Side chains at the interface of a minibinder and ClpS

A methionine with a long, flexible, nonpolar side chain lies where a loop meets a helix on the target, the ATP-dependent Clp protease adapter protein ClpS from Alkalispirochaeta.

Target sequence: MGRTESPDRAVDRAIRELVQEPKRYRVILHNDNYTTMDFVVEVLRLVFHKSPVESHAIMMKIHKTGQGIVGVYSYDIAATRAARTRSLAKEGGYPLKCTIEEVS

Starting minibinder, 94 residues: MTLEELRRFLEEKAEKGEPLNFREFEEVLEVVAELVGDEELAERLALEAVFSLYEYGLSEEAEDFGVDVSAVDPEDPGSGAKLMLLILERLEAR

Predicted starting complex, target first:
């Protein structure tokens, strides 16, 4: 026989379950052999507003591990920044791949 | 890649003003790491050479090796390659 919950606690639980925290999305850049390192740093600085030091660190992680998490944002921001990145890569003639995925 | 092949490669990059891609950086890094015997130091040196002082800020590692960074125009598209060539000269002369 399970515990019975007080009416006030049951209401509080129901309210918390109706109010969900916003979903978060990580933006990921993927390694390839043809995109220049300069371009990756430029994207990180201009689109994702990373400092020069952080931009180089993320760029090196992409190189060393095959991909790098750029940041975690709301869906609208993640989608907008990913689209901007893909557009810049297309304009520059680079195969740079940018994806987003739900954190939870 | 041999050191002589790397030097010619960087001279060509400097002349053309072309940035390095990930594959080319890996080749530079491998040669520099062999010369200094320290992969972390080699990465810092190679990154400074790839992105020049203008893009990355002041380079204390290159100056610690006695490289005159003022001899390289930071607005030159070939500045990273030129800086790396200067670093290589100091490493060879050690």
């Amino acid at each position: 026989m399970g515990r019975t919950e007080s009416p006030d606690r049951a209401v509080d639980r129901a309210i918390r379950e109706l109010v969900q925290e916003p979903k978060r999305y990580r933006v990921i850049l993927h390694n390839d052999n043809y995109t220049t390192m300069d371009f990756v740093v430029e994207v990180l600085r201009l689109v994702f507003h990373k400092s020069p030091v952080e931009s180089h660190a993320i760029m090196m992680k992409i190189h060393k591990t095959g991909q790098g998490i750029v940041g975690v944002y709301s869906y609208d921001i993640a989608a907008t920044r990913a689209a901007r990145t893909r557009s810049l890569a297309k304009e520059g003639g680079y195969p740079l791949k940018c994806t987003i995925e739900e954190v939870s | 890649m041999t050191l002589e092949e790397l030097r010619r490669f960087l001279e060509e990059k400097a002349e053309k003003g072309e940035p390095l891609n990930f594959r080319e950086f890996e080749e530079v890094l491998e040669v520099v790491a062999e010369l200094v015997g320290d992969e972390e130091l080699a990465e810092r040196l190679a990154l400074e050479a790839v992105f020049s002082l203008y893009e990355y800020g002041l380079s204390e590692e290159a100056e610690d090796f006695g490289v005159d960074v003022s001899a390289v125009d930071p607005e030159d598209p070939g500045s990273g390659a030129k800086l790396m060539l200067l670093i290589l000269e100091r490493l060879e002369a050690r």

That methionine is target Met37. The site also includes Met59, Met60, His56 and His63, the charged Asp38 and Lys64, and a largely polar loop from Asn31 to Thr36. All structures and changes in binding described here are predictions, not measurements. Each step makes replacements in the parent sequence, meaning the best design so far.

Step 1. Q: What does F25M+E43N+E55D do, across binder helices 2, 3 and 4? A: Predicted affinity falls sharply. In the parent sequence, Phe25 rests against target Met37 and Met60, while Glu43 and Glu55 form salt bridges with target Lys64 and Arg45, respectively. Losing a ring and both charges could all contribute, but the variant cannot be placed reliably on the target.

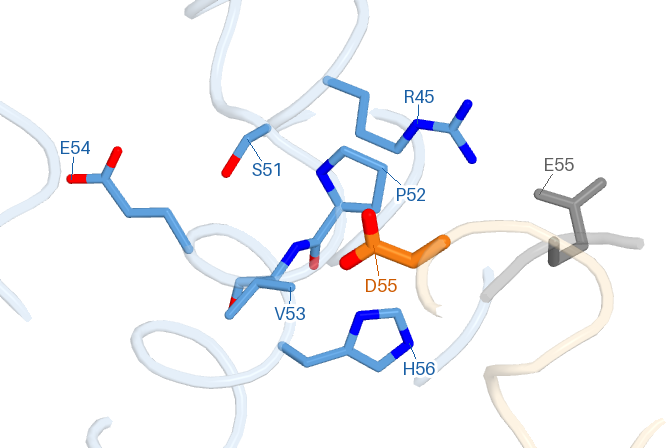
E55D is overlaid on the parent pose near target Arg45 and Pro52, with the old side chain gray, the new one orange and target residues blue. Dashes in these pictures mark polar contacts in a single prediction; only those that persist from model to model count as bonds in the text.

Step 2. Q: How does F22T+R23A+F25Y, all in binder helix 2, fare? A: It is predicted to impair binding. Binder Phe22 normally nestles among target Met37, Val40, Met59 and His63, and binder Arg23 touches target Asn33. The new contacts are uncertain, though threonine and alanine probably cover less surface, and tyrosine brings a hydroxyl toward nonpolar neighbors.

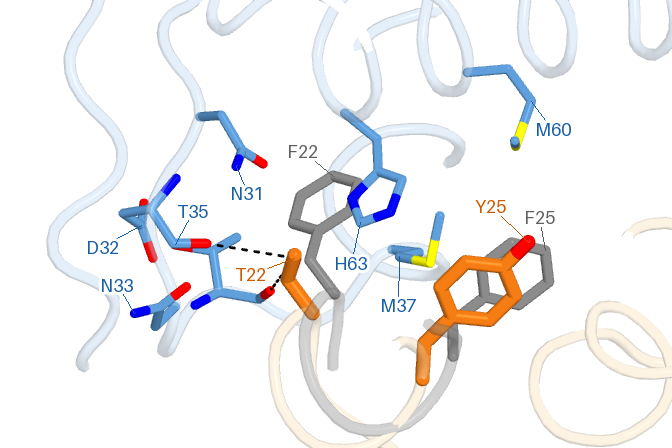
F22T and F25Y are shown with target Met37, Met60 and His63.

Step 3. Q: What follows from F22L+F25Y+E55N? A: Predicted affinity is much lower. The replacements alter both rings that helix 2 lays on target Met37 and remove the charge facing target Arg45. No trustworthy pose emerges, and their effects cannot be separated.

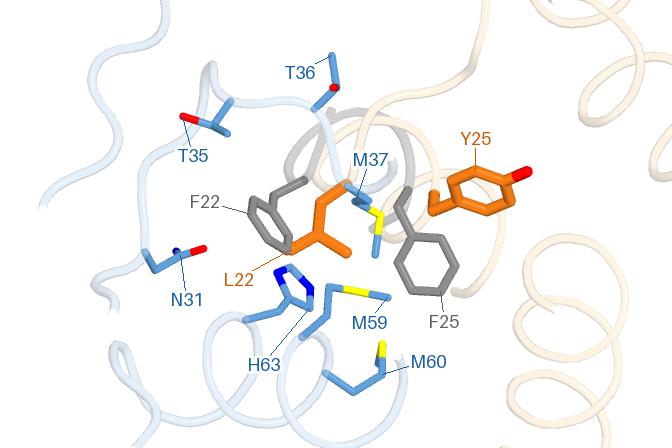
F22L and F25Y are overlaid on the parent pose beside target Met37, Met59 and His63.

Step 4. Q: What about F22P alone? A: It is computed to be strongly unfavorable, leaving the binding geometry unresolved. Proline probably cannot reach across target Val40, Met59 and His63 as phenylalanine does, and it also constrains the backbone.

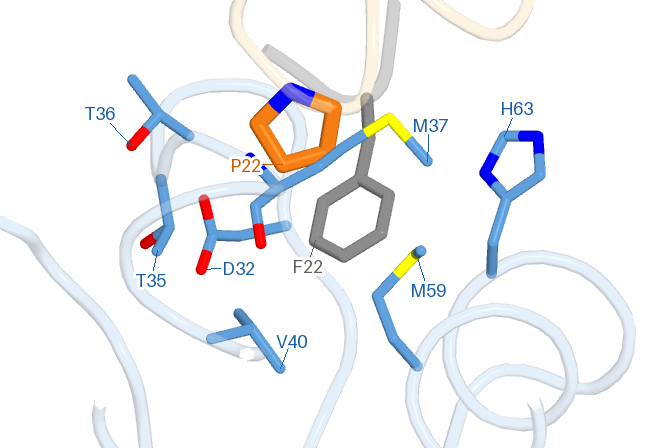
F22P is overlaid on the parent pose among target Met37, Val40, Met59 and His63.

Step 5. Q: And F22L alone? A: Predicted affinity falls, and no dependable pose is found. Leucine keeps the nonpolar character that suits target Met37 and Met59, so the result suggests that the size or flat face of the ring also matters.

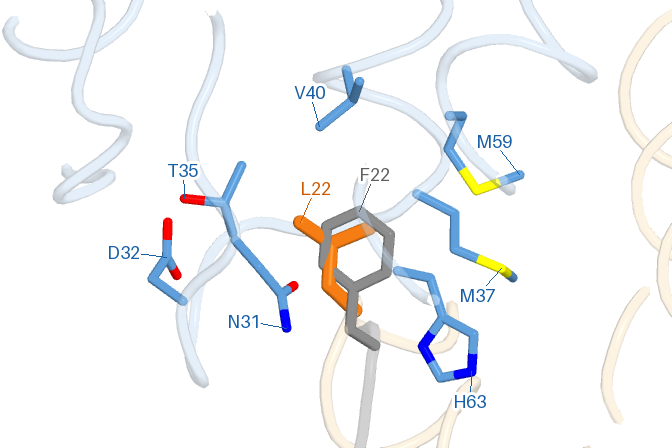
F22L is shown with target Met37, Val40, Met59 and His63.

Step 6. Q: How does L20P+F51L, in two binder loops, compare? A: It is predicted to diminish binding. Binder Leu20 shares a backbone hydrogen bond with target Met37, and binder Phe51 contacts target Met37, Asp38, Val41, His56 and Met59. Proline might disturb that bond and leucine might leave a gap, but the variant's placement is too uncertain to tell.

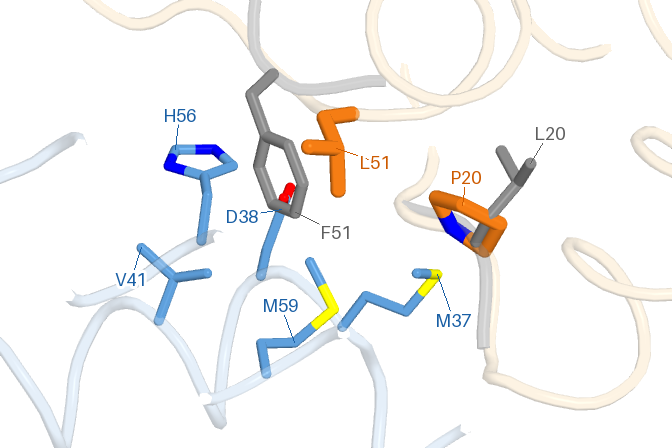
F51L and L20P appear with target Met37, Val41 and His56.

Step 7. Q: What happens with L20P+N21S, just before binder helix 2? A: Predicted affinity falls steeply, with no clear bound arrangement. Proline lacks an amide hydrogen and restricts the loop, which may spoil the backbone pairing with target Met37. Serine may also lose the contact that binder Asn21 makes with target Tyr34.

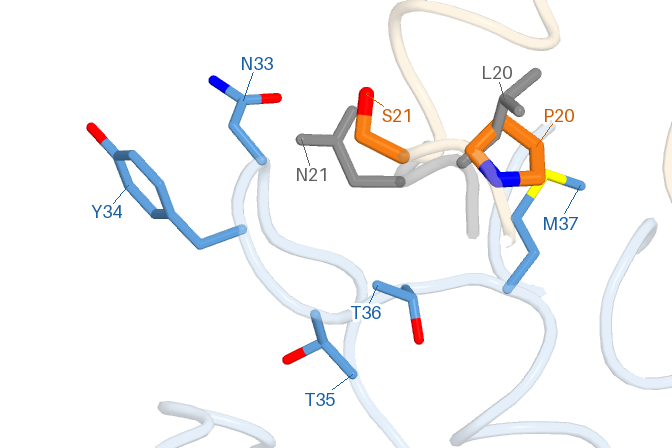
N21S and L20P appear with target Asn33, Tyr34 and Met37.

Step 8. Q: What is the effect of F25W? A: It is predicted to impair binding severely. The space against target Met37 and Met60 may be too tight for the larger indole, although there is no reliable structure to confirm a clash.

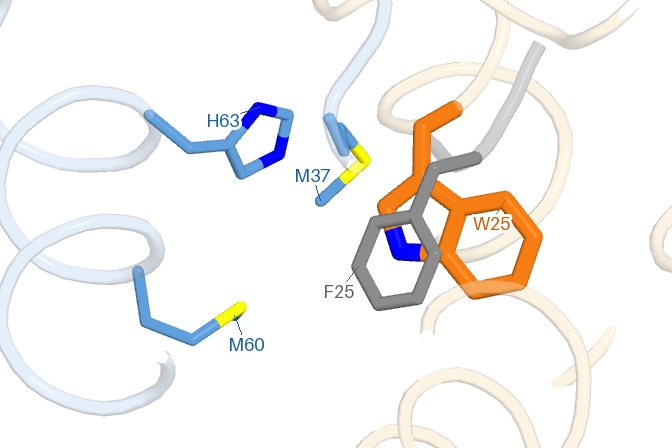
F25W is shown beside target Met37, Met60 and His63.

Step 9. Q: How does E43D, in binder helix 3, turn out? A: Predicted affinity is lower. The glutamate lies along target Met60 and pairs with target Lys64. Aspartate keeps the charge but is one carbon shorter, so reach is the likely issue, though its contacts are undetermined.

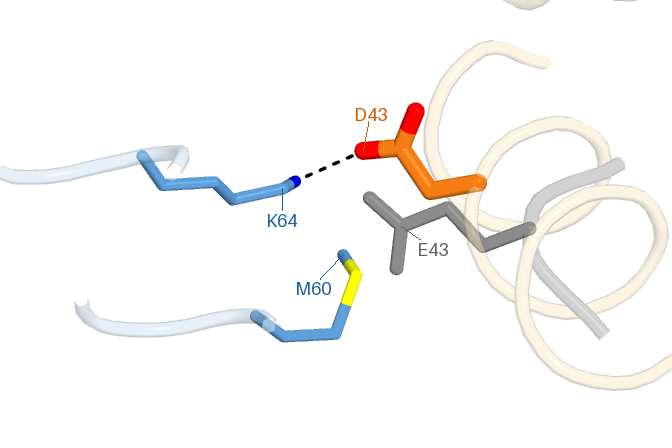
E43D is shown with target Met60 and Lys64.

Step 10. Q: What comes of L20M+F25H+F51L? A: The combination is computed to be unfavorable and yields no convincing pose. Methionine could keep the backbone bond to target Met37, so likelier causes are the polar histidine facing target methionines and the missing ring near target Val41.

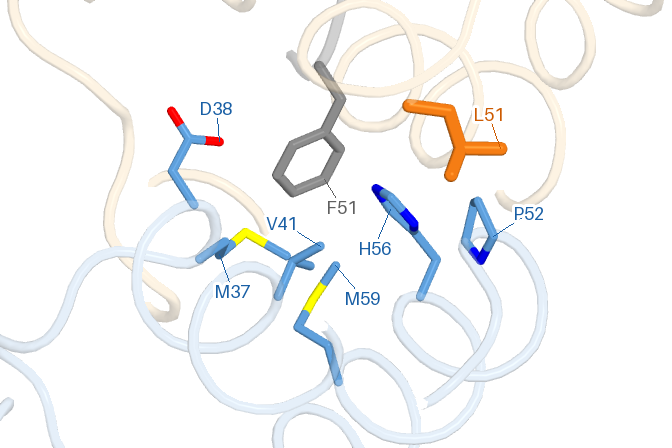
F51L appears among target Met37, Val41, His56 and Met59.

Step 11. Q: What does F22W do? A: Predicted affinity is essentially unchanged. Tryptophan keeps the phenylalanine's partners, adds target Asn31, Asp32, Ile62 and Leu96, and makes a backbone hydrogen bond with target Thr35. The pocket seems to accept a larger aromatic group, but the extra contacts bring no predicted gain, and the starting design remains the parent sequence.

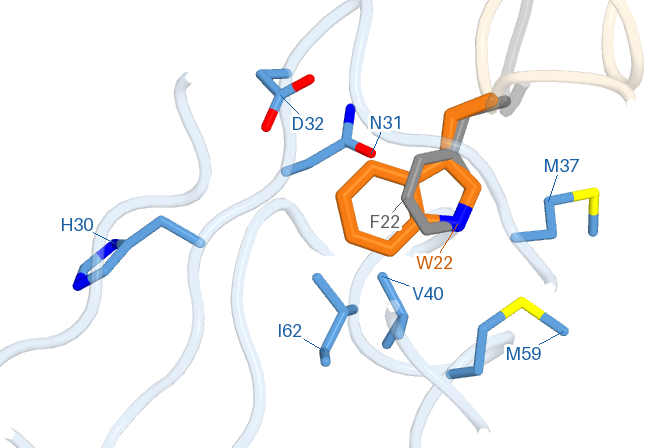
F22W is shown with target Asn31, Asp32, Met37 and Ile62.

Step 12. Q: How does L47W+F51M, in binder helix 3 and the following loop, fare? A: It is predicted to diminish binding. Binder Leu47 touches target Met60 in the parent sequence, and Phe51 spans target Val41 and His56. One position gains a ring as the other loses one, and without a credible pose neither can be singled out.

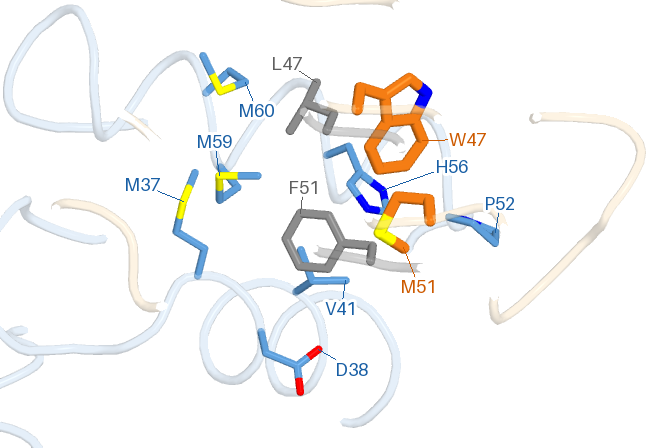
F51M and L47W are overlaid on the parent pose near target Val41, His56 and Met60.

Step 13. Q: What about F22I+L35R+F51A? A: Predicted affinity is far lower, and the binder's placement is unclear. Both lost rings normally touch target Met37 and Met59, so reduced packing is a plausible cause. Binder Leu35 has no persistent target contact, but a charge there might unsettle helix 2.

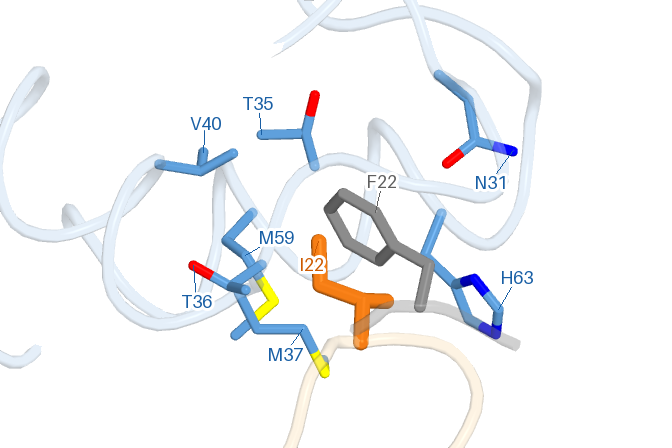
F22I is overlaid on the parent pose among target Met37, Val40 and Met59.

Step 14. Q: What follows from F25V? A: It is computed to be highly unfavorable. Its contacts cannot be assigned, but valine is probably too short to span target Met37 and Met60, and its branching suits helices poorly.

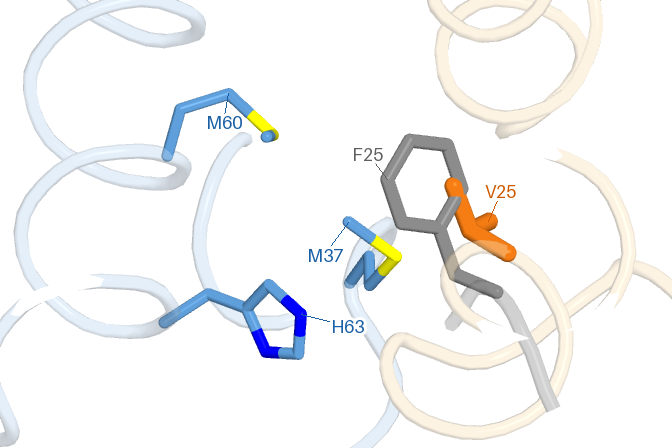
F25V is overlaid on the parent pose beside target Met37, Met60 and His63.

Step 15. Q: And F25L? A: Predicted affinity again falls sharply, with no settled pose. Leucine is nonpolar and suits helices, so those properties seem insufficient. Taken with valine and tryptophan, it suggests that the surface at target Met37 and Met60 prefers phenylalanine's particular shape.

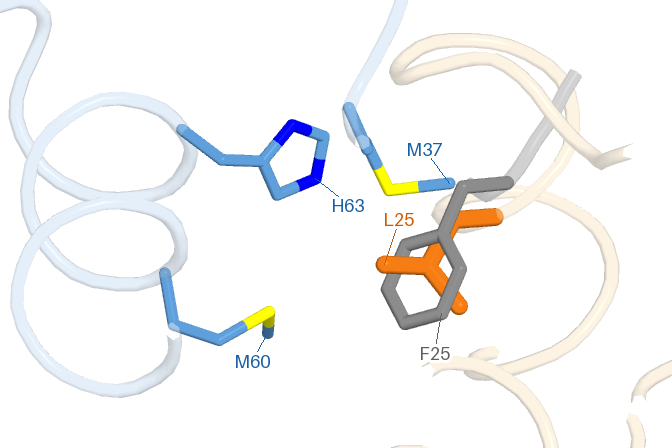
F25L appears with target Met37, Met60 and His63.

Step 16. Q: What is the effect of L3A+L20F+L47W? A: It is predicted to improve binding and becomes the parent sequence. Where Leu47 touches target Met60, binder Trp47 lies against target Met37, His56 and Met59 and hydrogen-bonds to His56. Binder Phe20 keeps the backbone bond, and position 3, in helix 1, makes no lasting target contact.

Elsewhere, binder Phe22 trades target His63 for Asn31 and Ile62. Target His63 also loses its hydrogen bond to binder Glu26 but meets binder Leu29, and binder Phe51 leaves target His56. The broad indole on pliable methionines is a plausible source of the gain, though it is not isolated. Its presence here points suspicion at F51M in step 12.

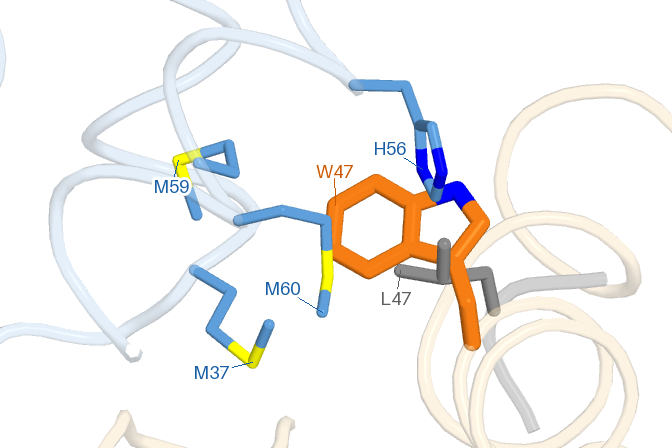
L47W is shown with target Met37, His56, Met59 and Met60.

Step 17. Q: How does Y54R+A71E, in binder helix 4 and a later loop, compare? A: Predicted affinity rises, and both replacements are carried forward. Binder Tyr54 has no consistent target partner, whereas Arg54 forms a salt bridge with target Asp38. Binder position 71 stays out of steady contact, making the charge pair the likelier explanation. Meanwhile, binder Phe22 and Glu26 regain target His63, and binder Glu43 settles against target Lys64. Binder Trp47 and Phe51 lose target Met37 and Asp38, respectively.

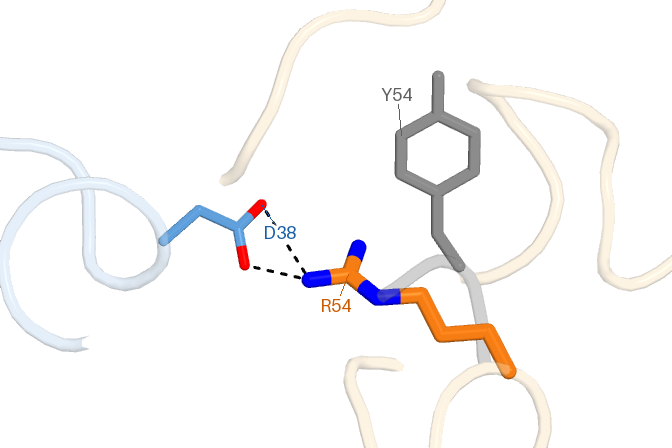
Y54R is shown with target Asp38.

Step 18. Q: What does L83F, in binder helix 6, do? A: It is predicted to boost binding greatly and is kept. Neither side chain steadily touches the target, so direct contacts do not explain the result. Binder Trp47 and Val50 gain target Met37, while binder Phe25 leaves target Met60. Binder Phe22 gains target Ile62 but loses Val40 and a backbone hydrogen bond to Thr35. The larger residue may adjust the binder's internal packing.

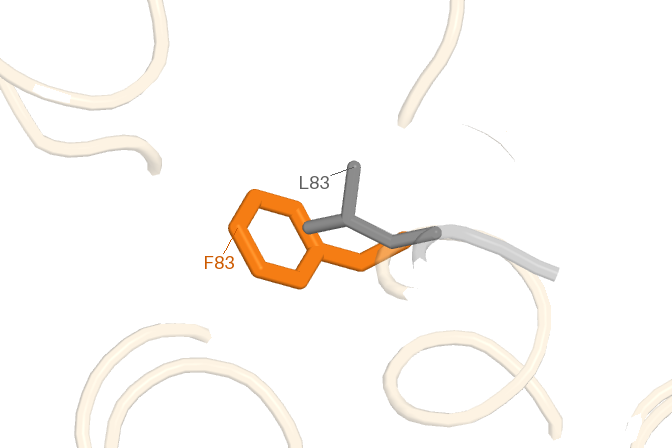
L83F is shown with no target residue near enough to draw.

The best design overall carries L3A+L20F+L47W+Y54R+A71E+L83F. Its modelled interface is confident, and its predicted affinity is far higher than at the start.

Final sequence: MTAEELRRFLEEKAEKGEPFNFREFEEVLEVVAELVGDEELAERLAWEAVFSLREYGLSEEAEDFGVDVSEVDPEDPGSGAKFMLLILERLEAR

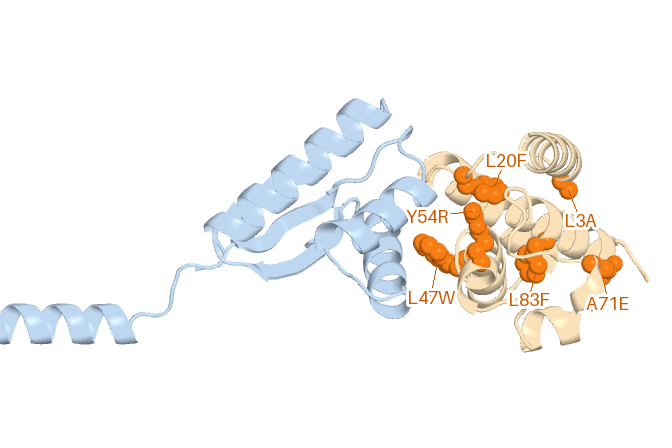
The final complex shows the target in pale blue and the binder in pale orange, with side chains that differ from the start as orange spheres.

The predictions favor a binder that covers the methionine-rich face of ClpS with aromatic rings. They prefer phenylalanine or tryptophan at binder position 22 and phenylalanine at 25, both against target Met37 and His63. Binder Trp47 over the target methionines and binder Phe51 by target Val41 and His56 are also favored, though only on evidence from combined replacements.

Around these rings, the favored design keeps a backbone hydrogen bond from binder position 20 to target Met37, and salt bridges from binder Glu43 and Arg54 to target Lys64 and Asp38. Binder Phe83 appears to help indirectly. The predictions argue against smaller, nonaromatic residues at binder positions 22 and 51, resizing Phe25, shortening Glu43 and, less certainly, proline at 20.